A nanobody against a helix-turn-helix regulator from Bacilli

An asparagine, polar among leucines and aromatic rings, is the most distinctive residue of this site on a helix-turn-helix transcriptional regulator from Bacilli. The binder is a nanobody of 117 residues. None of these designs has been made or assayed, so every structure and every effect on binding is a prediction.

The target sequence, possibly one domain of the protein, is: MIYQRIKKLADLNEVSIYRVERDSGLSNGAISKWGRTANQTPSSESLKKVADYFGVSVDFLLDSKQKNKVMK

The starting nanobody is: QVQLVESGGGLVQSGDSLRLSCTASGRSISNFFLGWYRQAPGKRRELVADITINGREYYADSVKGRFTISRDNTKDTVYLQMNSLKPEDTAVYYCNAVNFGEMVSYWGKGTQVTVSS

The two are predicted to dock like this:
Amino acid sequence: MIYQRIKKLADLNEVSIYRVERDSGLSNGAISKWGRTANQTPSSESLKKVADYFGVSVDFLLDSKQKNKVMK
Amino acid sequence: QVQLVESGGGLVQSGDSLRLSCTASGRSISNFFLGWYRQAPGKRRELVADITINGREYYADSVKGRFTISRDNTKDTVYLQMNSLKPEDTAVYYCNAVNFGEMVSYWGKGTQVTVSS
Repeated sequence: MIYQRIKKLADLNEVSIYRVERDSGLSNGAISKWGRTANQTPSSESLKKVADYFGVSVDFLLDSKQKNKVMK
Repeated sequence: QVQLVESGGGLVQSGDSLRLSCTASGRSISNFFLGWYRQAPGKRRELVADITINGREYYADSVKGRFTISRDNTKDTVYLQMNSLKPEDTAVYYCNAVNFGEMVSYWGKGTQVTVSS
């Protein structure tokens, strides 16, 4: 879920997951691991780093049905 | 809506420099990823360089060391300084701006760069 969300954002800018990991300050393979196993839950620190990279909120990154969009 | 207008293209000789500018209108682009792409005749559009919201730069291998991307958020402008131009740099250069929170991408009309030997 979170992996597919990040992949969708990265694809909008034609950016590889490797670039997102590197430029967010994560270890190589960190985001890819989230896509491979259901038990790999990103830390709040890692989520914040990725959110900052994209210029979005952590809530937007988690796709928690942003209240503004759901209510419309 | 954001409109992007590129300028600074032209005909130059191998070894020359050019500086491309792309100015956005309609809204501030301070929270946008900005990039330069190029497309030569008969080829796919390719990424040349981009710059993140926080100012981190990325370059295609073919231009690394010769091209520099920069942004000036107070002018809503992104630049591409192109040094040591080669004939293979000949292409239409397009400005791109992406807002991930809105899931939107905007493109300019492009500016022609032609490098003769």

Numbering runs sequentially along each chain and follows no antibody scheme. The asparagine is the target's N13, which lies in a helical part of the site with K8, L9, L12, Y53 and F54. The nanobody initially meets this surface with F33 from CDR1 and V98, F100 and M103 from CDR3, while its N31 hydrogen-bonds to the backbone of the target's G55. CDR2 faces the target's charged R19 and D23. Every swap below is in the nanobody, and each variant is built on the best design so far and compared with it.

The first variant is M103L, in CDR3, where the methionine rests against the target's K8 and L9. Predicted affinity is about the same, and the starting design stays in place. The leucine only grazes L9 and L12 of the target. Since the looser contact costs nothing evident, close packing here probably contributes little.

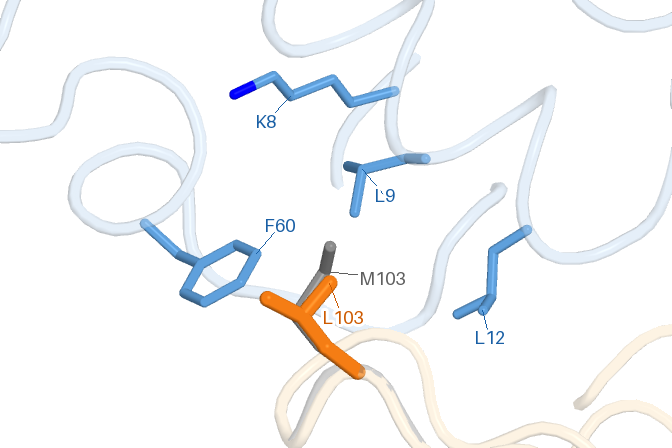
M103L is shown with target residues K8, L9, L12 and F60, with the old side chain in gray, the new one in orange and the target's residues in blue. Only one of the repeated predictions is pictured each time, with dashes for its possible hydrogen bonds; a bond that most other predictions lack is treated as absent in the text.

N54R lengthens a CDR2 residue that just brushes the target's D52. Predicted affinity holds level, so the swap is not kept. The arginine also makes only glancing contact with D52, although the nanobody's R56 gains a salt bridge with the target's D23. An acid nearby does not guarantee that a new positive charge will pair with it.

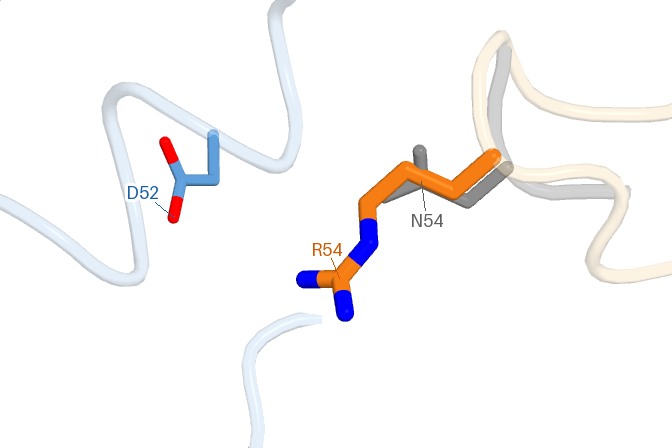
N54R is shown beside the target's D52.

Y58W, G101N and S105N come together. In CDR2, Y58 lies against the target's R19; in CDR3, G101 is at the fringe of the target's V56 and F60, and S105 at the fringe of L12. There is no clear change in predicted affinity, and none of the swaps is carried forward. The tryptophan keeps the R19 contact, while N101 and N105 hydrogen-bond to the target backbone at G55 and L12, respectively. The nanobody's Y37 also meets the target's E14, and its R56 pairs with D23. The added contacts bring no net gain, perhaps because exposed polar groups bond about as well to water.

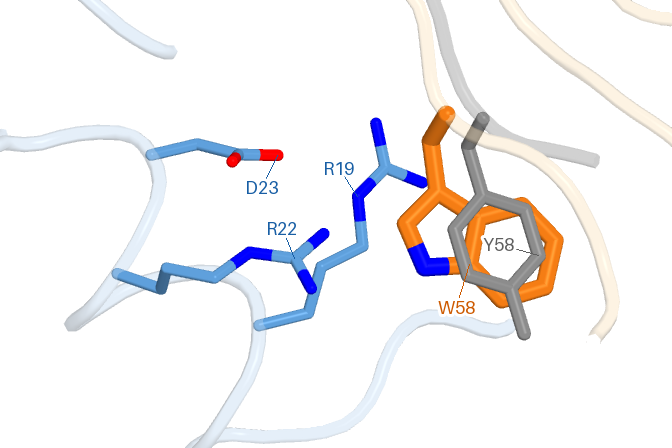
Y58W is shown with target residues R19, R22 and D23.

F33L replaces the CDR1 ring that sits against the target's N13 and Y53. Predicted affinity falls, and F33 stays. The variant cannot be placed reliably on the target, so its contacts are unknown. Leucine is still hydrophobic, which suggests that the size or flat face of the ring matters between an amide and a tyrosine.

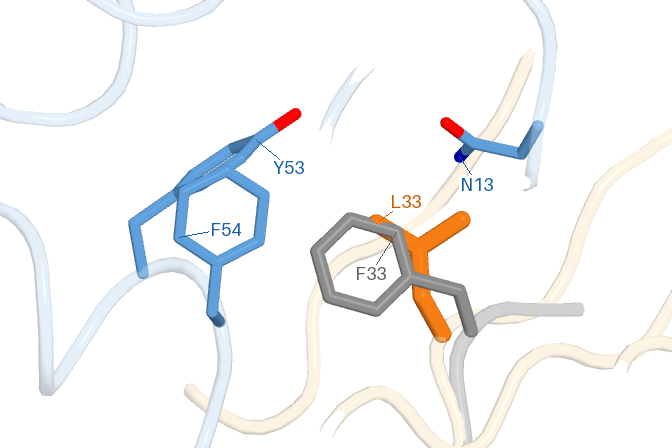
F33L is shown with target residues N13, Y53 and F54.

The next variant combines Y58R, V98G and M103P. On the target, Y58 contacts R19, V98 contacts L12, and M103 contacts K8 and L9. Predicted affinity is lower and the variant is set aside, with its binding geometry unresolved. Arginine could repel R19, glycine removes a hydrophobic contact, and proline restricts the CDR3 backbone, but these possibilities cannot be separated.

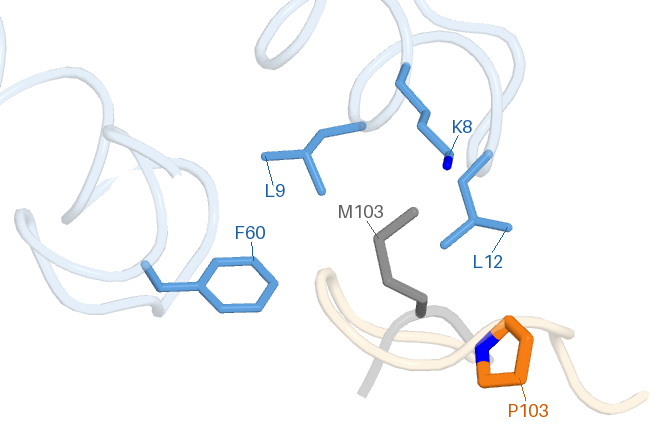
M103P is shown with target residues K8, L9, L12 and F60, with the variant laid onto the earlier design's pose.

R56M removes the charge from a CDR2 residue that leans on the target's D23 and hydrogen-bonds to its backbone. Predicted affinity is essentially unchanged, and the swap is not adopted. Methionine keeps the side-by-side contact with D23 without the hydrogen bond. A positive charge at this position therefore appears dispensable, even next to an acid.

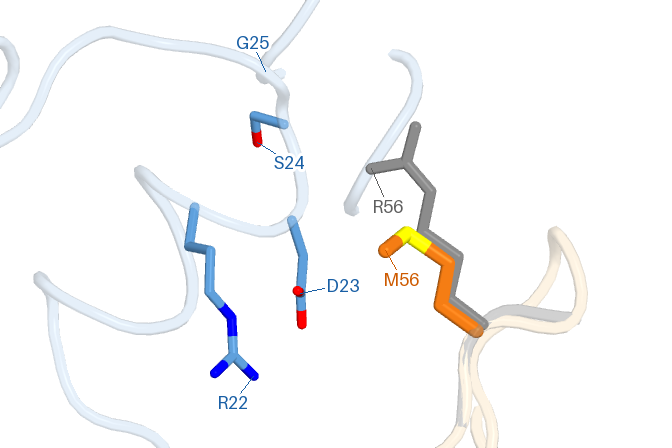
R56M is shown with target residues R22, D23, S24 and G25.

S105F puts a large ring in place of the CDR3 serine that skims the target's L12. Predicted affinity drops, so the serine remains. No dependable model of the complex emerges to explain why. The ring may crowd the edge of the interface or disturb the loop, where the smaller asparagine was tolerated alongside other swaps.

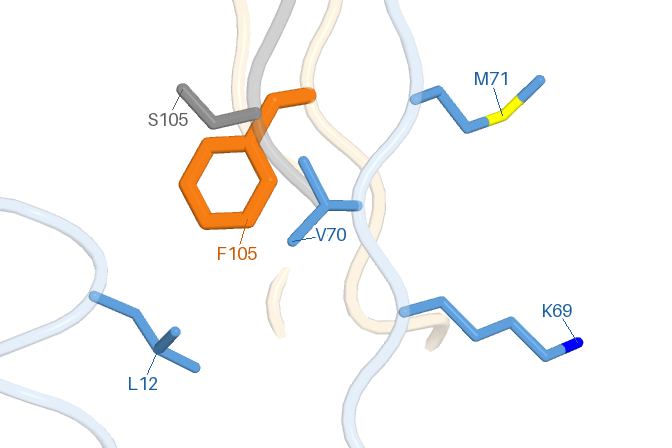
S105F is shown with target residues L12, K69, V70 and M71.

T52I and Y58G in CDR2 are tried with S105N in CDR3. T52 lightly touches the target's Y53, Y58 covers R19, and S105 has its slight contact with L12. This combination has lower predicted affinity and is dropped. Its placement on the target is uncertain. Loss of the ring at 58 is a plausible cause, since both variants lacking an aromatic residue there fare worse, but each includes other swaps.

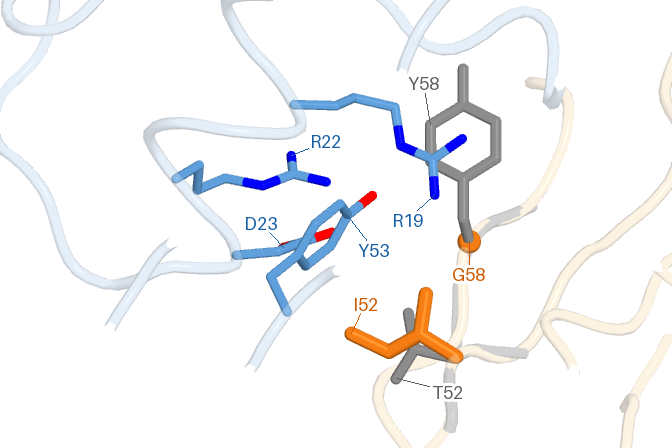
T52I and Y58G are shown with target residues R19, R22, D23 and Y53, with the variant laid onto the earlier design's pose.

R56E, F100N and G101Q alter CDR2 and CDR3 at once. R56 holds the backbone of the target's D23, F100 nestles among L9, L12, N13 and F54, and G101 hardly reaches V56 and F60. Predicted affinity rises, and this becomes the best design so far, with all three swaps carried forward.

N100 still lies against the target's L9 and F54, and now hydrogen-bonds to N13 and to the backbone of F54. Q101 extends over V56 and F60 and bonds to the backbone of S57, while the nanobody's framework Y37 meets E14. E56 ends up close to the like charge of D23, which would ordinarily be unfavorable. The CDR3 amides look like the source of the gain, as they combine packing with polar bonds that phenylalanine and glycine side chains cannot supply, but no swap is isolated here.

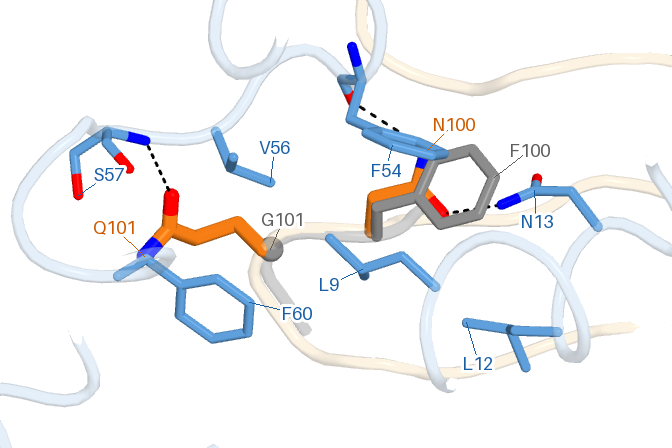
F100N and G101Q are shown with target residues L9, L12, N13, F54, V56, S57 and F60.

F33L, E56M and N100I are then made together. F33 now contacts the target's N13, Y53 and F54, E56 sits near D23, and N100 bonds to N13 and the F54 backbone. Predicted affinity is far lower, and the variant, which has no trustworthy docked structure, is discarded. F33L was already harmful alone, and isoleucine cannot reproduce the side-chain hydrogen bonds of N100, so both may contribute.

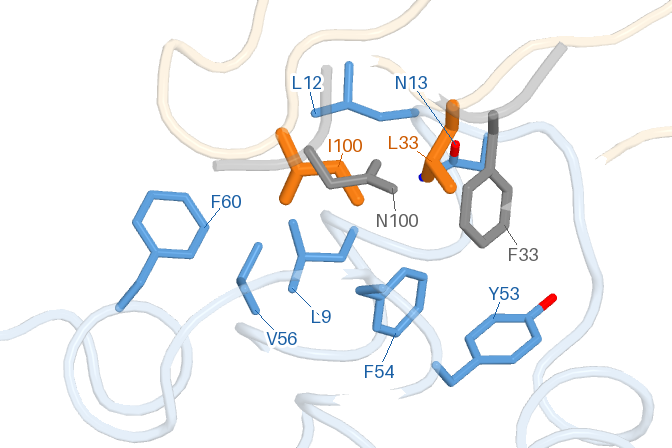
N100I and F33L are shown with target residues L9, L12, N13, Y53, F54, V56 and F60.

F33A, E56G and N100R change the same positions: the ring against the target's N13, Y53 and F54, the acid near D23, and the amide linking N13 to the F54 backbone. Predicted affinity falls sharply, and none of these swaps is kept. The modelled complex is too uncertain to interpret. Alanine would leave a gap where the ring was, and arginine may be too long for the space at 100, though the loss cannot be assigned to any one swap.

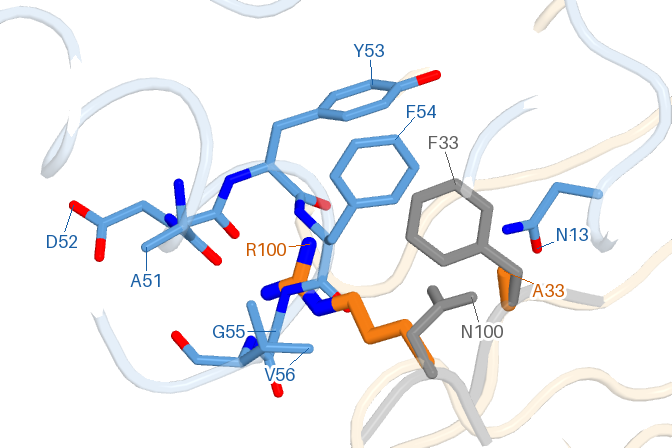
N100R and F33A are shown with target residues N13, A51, D52, Y53, F54, G55 and V56, with the variant laid onto the earlier design's pose.

N54R returns on the updated design, where the asparagine still only brushes the target's D52. Predicted affinity is higher, and R54 joins the best design so far. The arginine now hydrogen-bonds to the backbone of the target's D23, a role R56 had at the start. The same swap was neutral while R56 was present, so R54 may be filling a vacancy, perhaps also offsetting the negative charge of E56. A swap's value can depend on its neighbors.

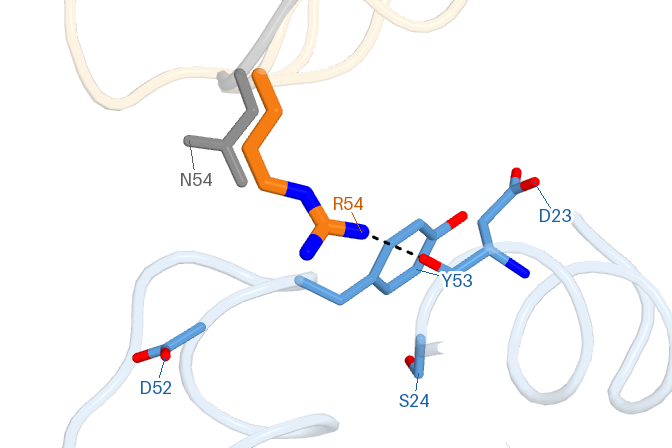
N54R is shown with target residues D23, S24, D52 and Y53.

D50R reverses the charge of a CDR2 residue that forms a salt bridge with the target's R19. Predicted affinity rises substantially, making this the best design so far. The salt bridge is gone, and R50 instead lies along the target's N13 and hydrogen-bonds to its backbone. Other nanobody residues gain contacts too: framework Y37 hydrogen-bonds to the target's E14, framework L47 rests against E14, and Y58 reaches V15. The long, positive side chain probably suits the exposed backbone and acidic neighbor at the end of this helix, drawing more of the nanobody onto the target than the salt bridge did.

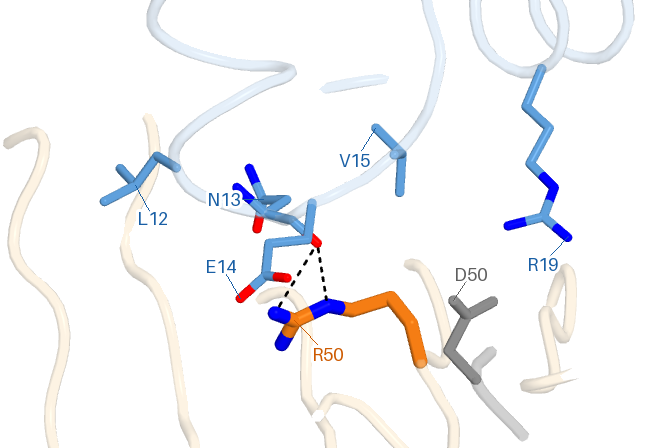
D50R is shown with target residues L12, N13, E14, V15 and R19.

N100M replaces the CDR3 amide that touches the target's L9 and F54 and bonds to N13 and the F54 backbone. Predicted affinity is much lower, so N100 stays. Methionine fits against L9, L12, N13 and F54, as the original phenylalanine did, but the hydrogen bonds disappear. The nanobody's V98 also loses contact with N13, and its E56 is no longer close to D23. This single swap suggests that hydrophobic contact cannot make up for the polar bonds at 100.

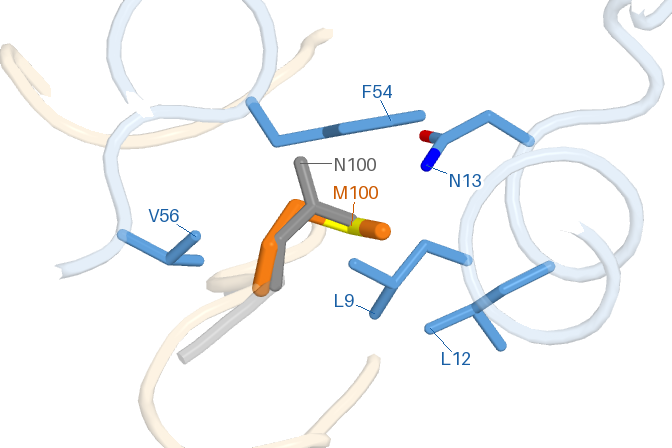
N100M is shown with target residues L9, L12, N13, F54 and V56.

V98E, N100W and Y106W all fall in CDR3. V98 lies against the target's L12 and N13, N100 bonds to N13 and the F54 backbone, and Y106 has no consistent contact. Predicted affinity falls a long way, and the variant is not kept. No reliable arrangement of the complex is found. A bulky ring replacing the amide and a charge beside L12 are both plausible causes, but neither is isolated.

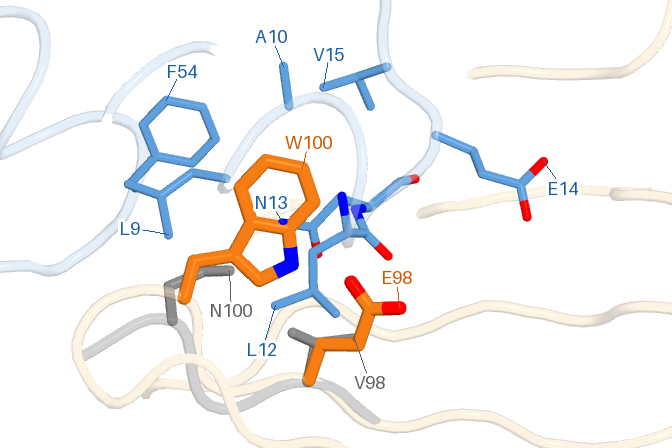
N100W and V98E are shown with target residues L9, A10, L12, N13, E14, V15 and F54, with the variant laid onto the earlier design's pose.

N100D keeps the shape of the residue bonded to the target's N13 and F54 backbone, but turns its amide into an acid. Predicted affinity is far lower, and the asparagine is retained. Without a credible modelled complex, the explanation rests on chemistry. Aspartate has no side-chain donor to offer a backbone carbonyl, and it would bring a charge against L9 and F54. Together with the methionine result, this suggests a need for a neutral, hydrogen-bonding group.

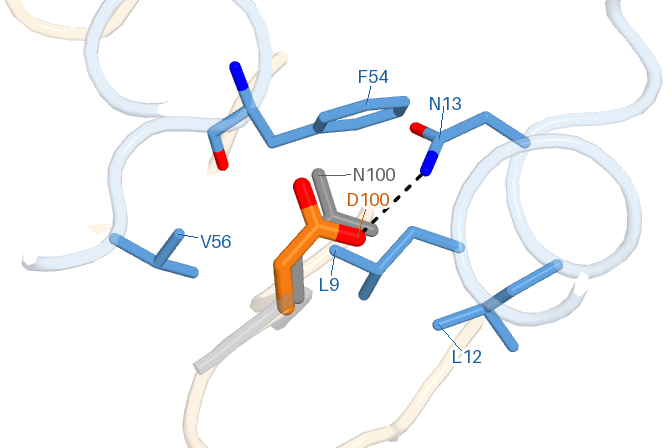
N100D is shown with target residues L9, L12, N13, F54 and V56.

S105N is tried alone, at the CDR3 serine that grazes the target's L12. Predicted affinity stays about level, and the swap is not adopted. The asparagine makes similarly faint contact with L12, without the backbone bond seen in an earlier combination. This position seems peripheral, accepting a small polar residue though not phenylalanine.

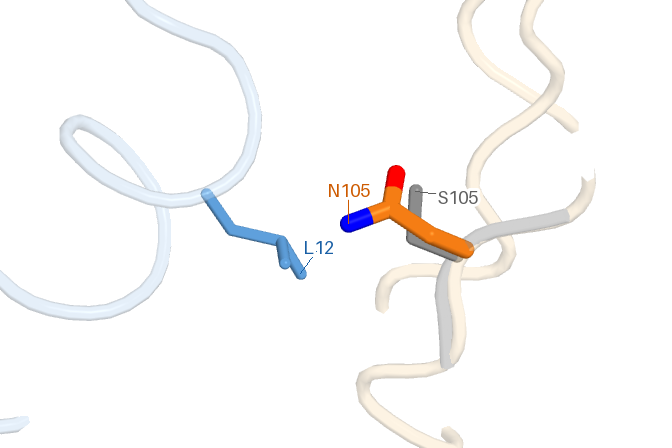
S105N is shown beside the target's L12.

The best design overall carries D50R, N54R, R56E, F100N and G101Q. Its predicted affinity is far higher than that of the starting nanobody, and its interface is modelled with confidence.

Its sequence is: QVQLVESGGGLVQSGDSLRLSCTASGRSISNFFLGWYRQAPGKRRELVARITIRGEEYYADSVKGRFTISRDNTKDTVYLQMNSLKPEDTAVYYCNAVNNQEMVSYWGKGTQVTVSS

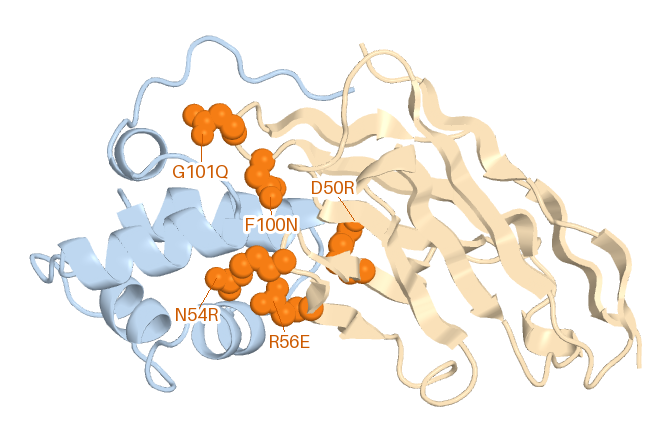
The whole final complex is shown with the target in pale blue, the binder in pale orange and the side chains that differ from the start as orange spheres.

The predictions favor a binder that surrounds the target's N13 with both packing and hydrogen bonds. In this nanobody, that means an aromatic ring at 33 against N13, Y53 and F54, a small neutral amide at 100 bonding to N13 and the F54 backbone, and arginine at 50 reaching the N13 backbone, with framework Y37 and L47 meeting E14. Arginine at 54 helps by bonding to the target's D23 backbone, in a design that no longer has arginine at 56. Less directly supported are glutamine at 101 over the target's V56, S57 and F60, valine at 98 against L12, and an aromatic residue at 58, where tyrosine finally spans V15, R19 and D23 and hydrogen-bonds to D23 and Y53.

The predictions argue against shrinking F33, replacing N100 with a hydrophobic or charged residue, putting a bulky ring at 105, or preserving the salt bridge from position 50 to the target's R19 for its own sake. Positions 56 and 103 appear more forgiving. Like charges remain close together, with the nanobody's E56 near the target's D23 and its framework K64 near R19; these are tolerated in the model, but nothing shows that they help.